# Minibinder variants against a Rhizobiaceae ferritin-like domain-containing protein

Target, a ferritin-like domain-containing protein from Rhizobiaceae: MAHTQDHFANWLRDAHGLEEQAVTMLAAQARRIENYPLLKARIEEHLAETKGHVQALQSLLDKLPNGRTSILKDVTGRLSATLQGLGGALTHDEVVKGAMAAYAFEHVEIATYRVLIAAADELGEVEAKAVFEDILADEVAMASWLEENLDDTTRLFLMRDERELQAKR

Starting binder: SLTAILEARIAMDSGPNALGDLEDIVEFKIEELETLRDSIEDDLNSEQDAKDLVETKADIAELKRMLARVHAAQAAN

Here is the predicted structure of the unmutated complex.
Amino acid sequence: MAHTQDHFANWLRDAHGLEEQAVTMLAAQARRIENYPLLKARIEEHLAETKGHVQALQSLLDKLPNGRTSILKDVTGRLSATLQGLGGALTHDEVVKGAMAAYAFEHVEIATYRVLIAAADELGEVEAKAVFEDILADEVAMASWLEENLDDTTRLFLMRDERELQAKR
Amino acid sequence: SLTAILEARIAMDSGPNALGDLEDIVEFKIEELETLRDSIEDDLNSEQDAKDLVETKADIAELKRMLARVHAAQAAN
């Protein structure tokens, strides 16, 4: 079980980093969307969920050996890249591309939590497994919402663009 | 340095959305480190914990200076 515990710890750190990236992406999207109120509202709702996921994962990491040192290095060690990676999309279809990126990102998260659930089950990590299942439900709900709403977002973009309205965001 | 990176980003784009993005990131990192600080203070068990506490407090102070710089840039708009 020593190798399994090491993989679990590493994948948990990866999930924490993914959730931090999601906070950055969702916050930027929520700020920039102007003409797509249903999409904006759902992104704002999921942003709040995602901040909660970060805190839940930190609580699990804190329980690992050297967990506090690992959290400190992860939070601070990625900050320079995060600050450098900021920027609005320059394309005219920003809102459509943003929804596409959010949809793809959700599926990376879904895969990550399925891997973590399997590892937690093998290790008998009952509390961690329950946390991952709760988070997975949020990610599946967001992915399903985006899947069901990409059509309407795209059609609204095309309509606004054809009418020479501000369609970008 | 983080401060140099922040200044370069502000110099590249000081519009309200760009500054808001910087503000959100810095604020969230402060929240994360403050949660970590409190956890260490509540259960301080080792020399490594003590070193981590000092470093965490120093990093919070640096991020708060960065946040003040973002707020100053916002006020100049």

All structures and outcomes here were computed, not measured, and real binding may differ.

## Helix 1, the loops and the start of helix 2

The first variant, R9L+D43E, was predicted to weaken binding greatly. Binder Arg9, in helix 1, had hydrogen-bonded to the backbone of target Leu83 and Leu86, while Asp43, in a binder loop, had made a salt bridge and a backbone hydrogen bond with target Arg68. The variant could not be placed reliably on the target. A leucine side chain cannot donate hydrogen bonds, which may have been the cause, though the longer glutamate could also have contributed.

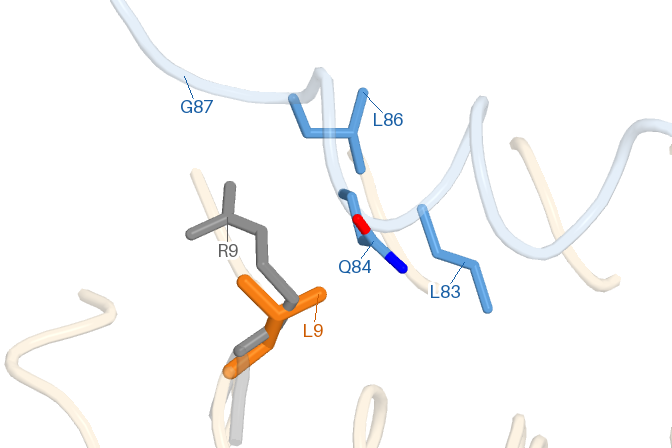
R9L overlaid on the earlier pose, with the old side chain gray, the new one orange, and target Leu83, Gln84, Leu86 and Gly87 blue. Each close-up shows one of several predicted models, with close polar atoms joined by dashes; the text follows the consensus of the predictions, so the two can differ.

The predicted affinity with N17L trailed far behind that of the running best, still the starting design. Binder Asn17, in helix 2, had only grazed target Arg31, Arg32 and Arg169, yet with leucine no dependable binding mode emerged. Such light contacts explained little, although a greasy side chain might suit this charged patch poorly.

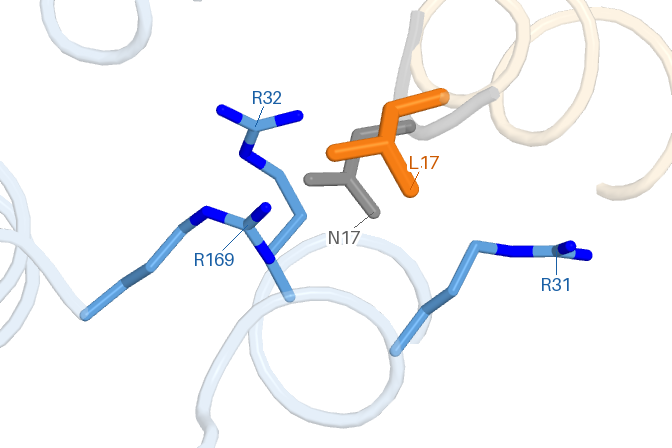
N17L beside target Arg31, Arg32 and Arg169.

For I5Q+D13N, the model indicated severely impaired binding. Binder Ile5, in helix 1, had rested against target Ser80, Leu83 and Gln84, whereas the binder's loop residue Asp13 had no consistent partner. The variant's position on the target was uncertain. Losing hydrophobic packing at position 5 seemed the likelier cause, but neither change was tried alone.

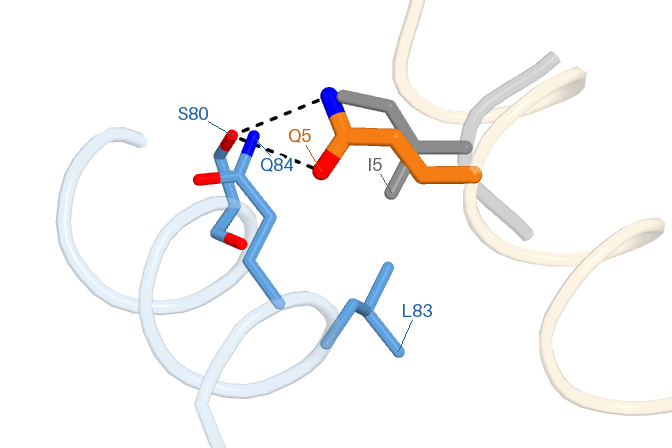
I5Q with target Ser80, Leu83 and Gln84.

Versus the running best, I25V was predicted to bind better. In binder helix 2, Ile25 had touched target Thr24, Thr82 and Leu86, and valine, one carbon smaller, kept Thr82 and Leu86. Binder Arg9 gained a hydrogen bond to the backbone of target Gln84 while losing its packing against Leu83. Binder Glu55 and Asp59 lost contact with target Lys73 and Thr76, respectively. The smaller hydrophobic residue may have let the helices settle more favorably, and I25V was carried forward.

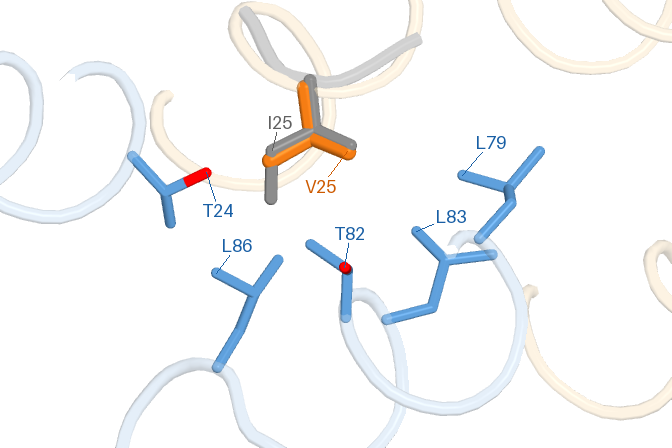
I25V among target Thr24, Leu79, Thr82, Leu83 and Leu86.

## Along the helical faces

I5M+E32I was expected to weaken binding sharply. Binder Glu32, in helix 2, had lain near the like charge of target Glu20, but it also packed against Glu20, Val54 and Val75 and made a backbone hydrogen bond with Gln58. Isoleucine removed that charge, while flexible methionine replaced the branched binder Ile5 beside target Leu83. No trustworthy complex resulted, and the effects of the two changes could not be separated.

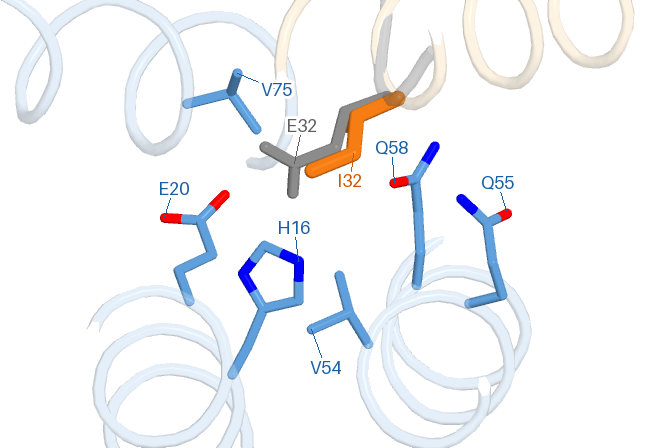
E32I overlaid on the earlier pose, with target His16, Glu20, Val54, Gln55, Gln58 and Val75.

The computed affinity with S39D fell far below that of the running best. Binder Ser39, late in helix 2, had hydrogen-bonded to target Asp62 and Arg68. Aspartate lost those bonds and put a negative charge next to Asp62. A small neutral hydroxyl probably suited this spot because it could engage an acid and a base without repelling either.

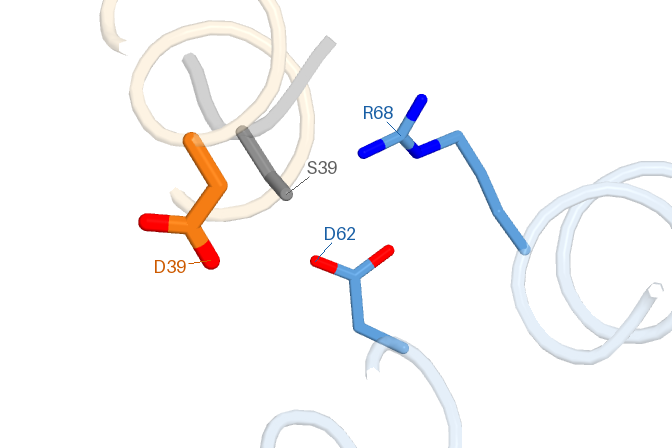
S39D with target Asp62 and Arg68.

Modelling of L63F gave strongly impaired binding. Binder Leu63, in helix 3, had just brushed target Leu79, and phenylalanine found no lasting contact. Elsewhere, binder Asn17, Asp24 and Glu32 lost their packing against target Arg31, Ala27 and Glu20, respectively. In this sequence context, the ring may have shifted the binder without adding anything in return.

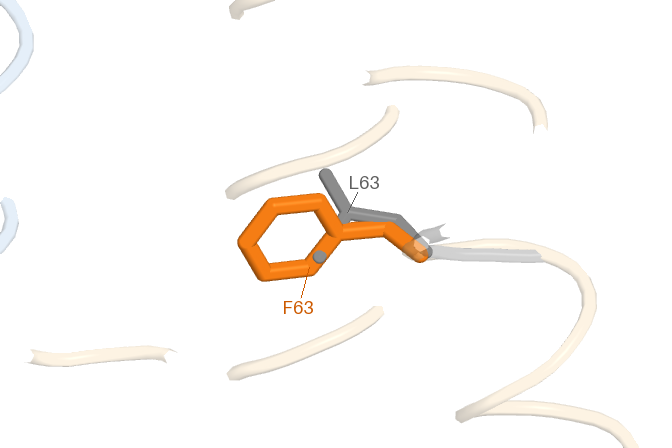
L63F, with the earlier binder overlaid on the new pose and no target residue near enough to draw.

Compared with the running best, D52L was predicted to bind far worse. Binder Asp52, in helix 3, had hydrogen-bonded to target Thr69 and lain against Thr69 and Leu72. With leucine, the model found no convincing arrangement, suggesting that extra hydrophobic surface could not replace the polar contact.

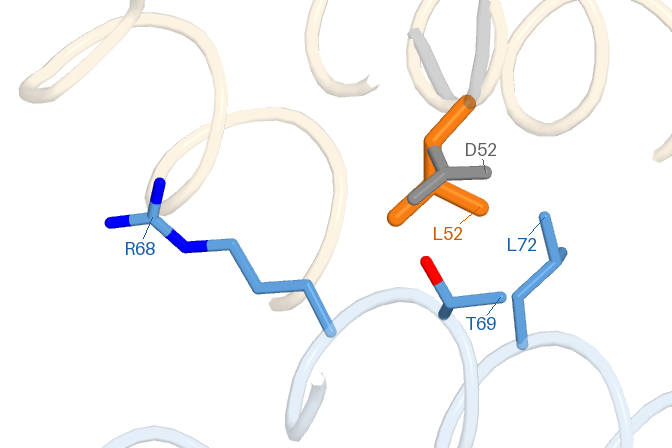
D52L overlaid on the earlier pose, near target Arg68, Thr69 and Leu72.

The expectation for V25H+D49Q was much weaker binding. Binder Val25 had nestled against target Thr82 and Leu86, and Asp49, in binder helix 3, had formed a salt bridge with target Arg68. The variant's placement was too uncertain to show new contacts. Either a bulkier, more polar ring at position 25 or the missing charge at position 49 could have been responsible.

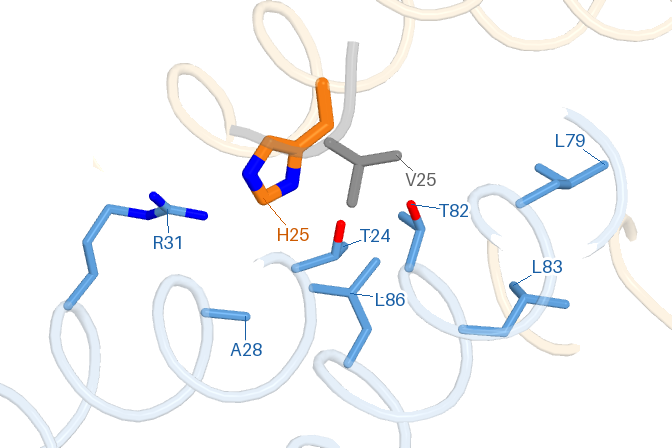
V25H among target Thr24, Ala28, Arg31, Leu79, Thr82, Leu83 and Leu86.

## Both ends of helix 2

The predicted affinity conferred by A18F+T35R exceeded that of the running best. Binder Ala18 had made no regular contact, whereas Phe18 reached target Leu86 and Gly87. Binder Thr35 had hydrogen-bonded to target Gln55 and touched Gln58, and Arg35 lay along both glutamines. Binder Lys29 and Asp52 also gained hydrogen bonds to the backbone of target Val75 and Thr69, respectively, though some packing was lost elsewhere. Both longer side chains plausibly extended the interface, so neither could take sole credit. The pair joined I25V in the running best.

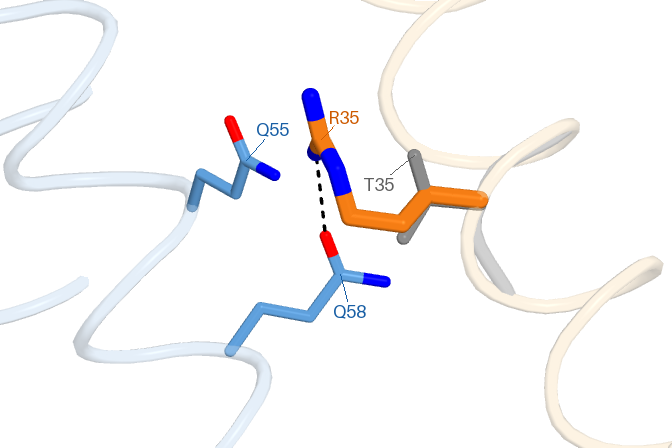
T35R with target Gln55 and Gln58.

On this new background, the model returned impaired binding for N17L+S39D. Binder Leu17 touched target Arg31 and Arg32, as Asn17 did in the running best. Binder Asp39 kept the backbone hydrogen bond with target Arg68, but lost serine's side-chain bonds and again faced the like charge of target Asp62. That looked the clearer liability, although each change had been unfavorable alone.

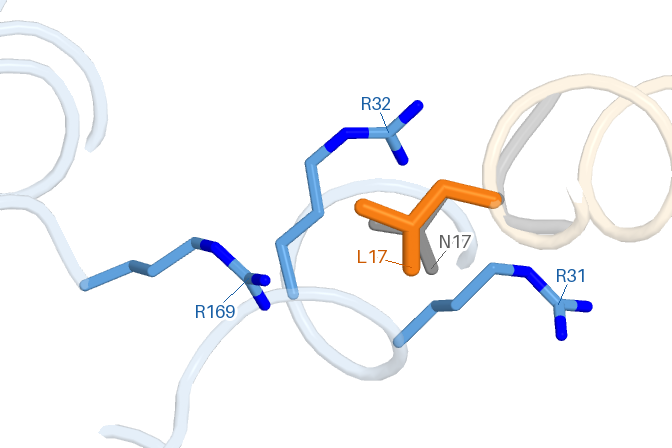
N17L near target Arg31, Arg32 and Arg169.

## Around target Val75 to Leu86

Against the running best, L63V+M66W was computed to bind much worse. In binder helix 3, valine gave up Leu63's faint contact with target Leu79. Binder Met66 had skimmed target Leu83, and Trp66 leaned on Leu79 instead. Meanwhile, binder Leu33 lost its packing against target Thr76, and binder Ser39 and Asp52 lost hydrogen bonds to target Arg68 and the Thr69 backbone. The large indole may have gained its contact at the expense of the wider fit, but the valine could have shared the blame.

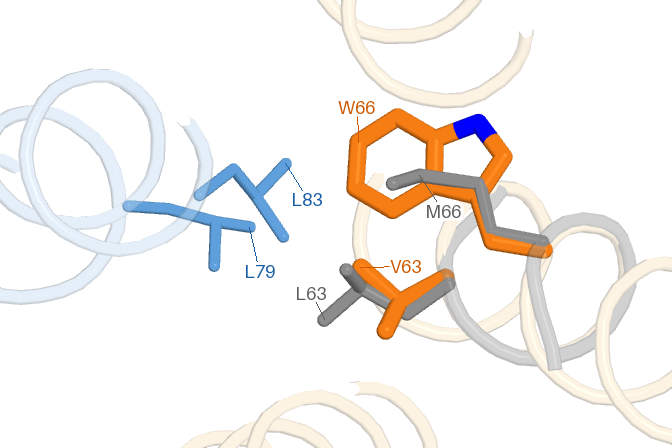
L63V+M66W with target Leu79 and Leu83.

E32R was predicted to weaken binding substantially. Binder Arg32 replaced the like-charge pairing at target Glu20 with a salt bridge and stayed against Val54 and Val75. However, despite some new packing elsewhere, binder Arg9 lost its hydrogen bonds to the backbone of target Gln84 and Leu86, and binder Asn17 came away from target Arg31. Fitting the long arginine may have moved the binder enough to outweigh the better local charge match.

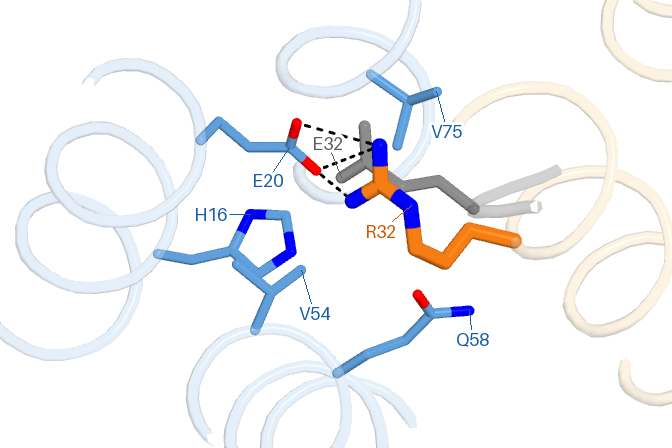
E32R among target His16, Glu20, Val54, Gln58 and Val75.

The modelled affinity with D59T+L63F surpassed that of the running best. In binder helix 3, Asp59 had pressed on target Thr76, while Thr59 only lightly met Leu72 and Thr76. Binder Phe63 now covered target Thr76 and Leu79, where leucine had scarcely reached Leu79. Binder Asp21 gained packing against target Ala28, while binder Leu33 and Asp52 lost theirs against target Thr76 and Leu72. Since L63F alone had fared badly, Thr59 may have made room for the ring, though A18F+T35R had also arrived in the meantime. Both changes were kept.

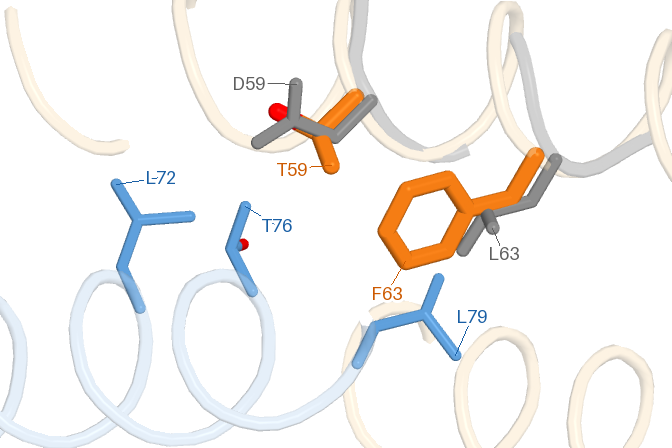
D59T+L63F with target Leu72, Thr76 and Leu79.

The model's output for R9F was greatly impaired binding. Binder Arg9 had hydrogen-bonded to the backbone of target Leu83, Gln84 and Leu86, where a target helix ends, and the variant had no reliable placement. Carbonyls exposed at a helix end favor a positively charged donor, which would account for the results with both phenylalanine and, earlier, leucine.

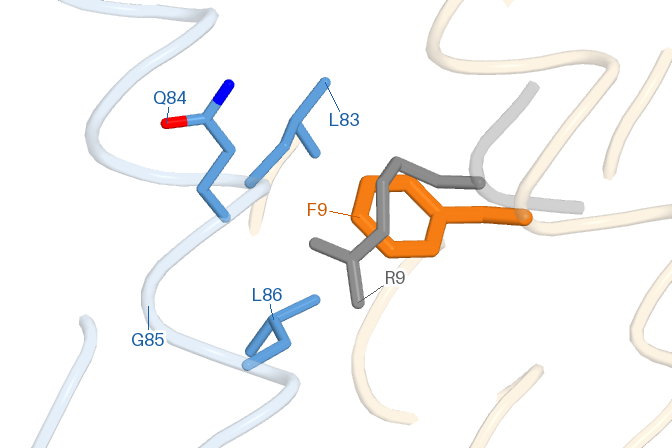
R9F beside target Leu83, Gln84, Gly85 and Leu86.

## The whole interface

The best design overall carried A18F+I25V+T35R+D59T+L63F. It was predicted to bind far better than the start, and its interface was modelled with confidence.

Final binder: SLTAILEARIAMDSGPNFLGDLEDVVEFKIEELERLRDSIEDDLNSEQDAKDLVETKATIAEFKRMLARVHAAQAAN

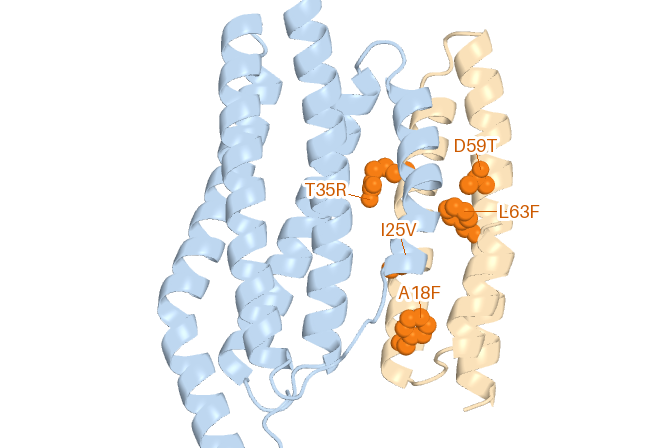
The final complex, with the target pale blue, the binder pale orange, and side chains that differ from the start as orange spheres.

The predictions favored keeping the binder's polar anchors: Arg9 at the target backbone around Leu83 to Leu86, neutral Ser39 between target Asp62 and Arg68, and Asp52 at target Thr69. They also preferred polar Asn17 to leucine beside the target's arginines. Binder Asp21 and Asp24 paired with target Arg31, binder Lys29 with target Glu20, and binder Asp49 with target Arg68, though none was varied alone.

For packing, the predictions favored a compact valine at binder position 25, against target Thr82 and Leu86. Binder Phe18 over target Leu86 and Gly87 was favored together with Arg35 along target Gln55 and Gln58. Binder Phe63 over target Thr76 and Leu79 was favored only alongside Thr59. Binder Ile5 appeared worth keeping, although it was only replaced in paired changes.

The predictions disfavored hydrophobic replacements for the polar anchors, an acid next to target Asp62, and large side chains, such as arginine at binder position 32, whose local gains came with lost hydrogen bonds elsewhere.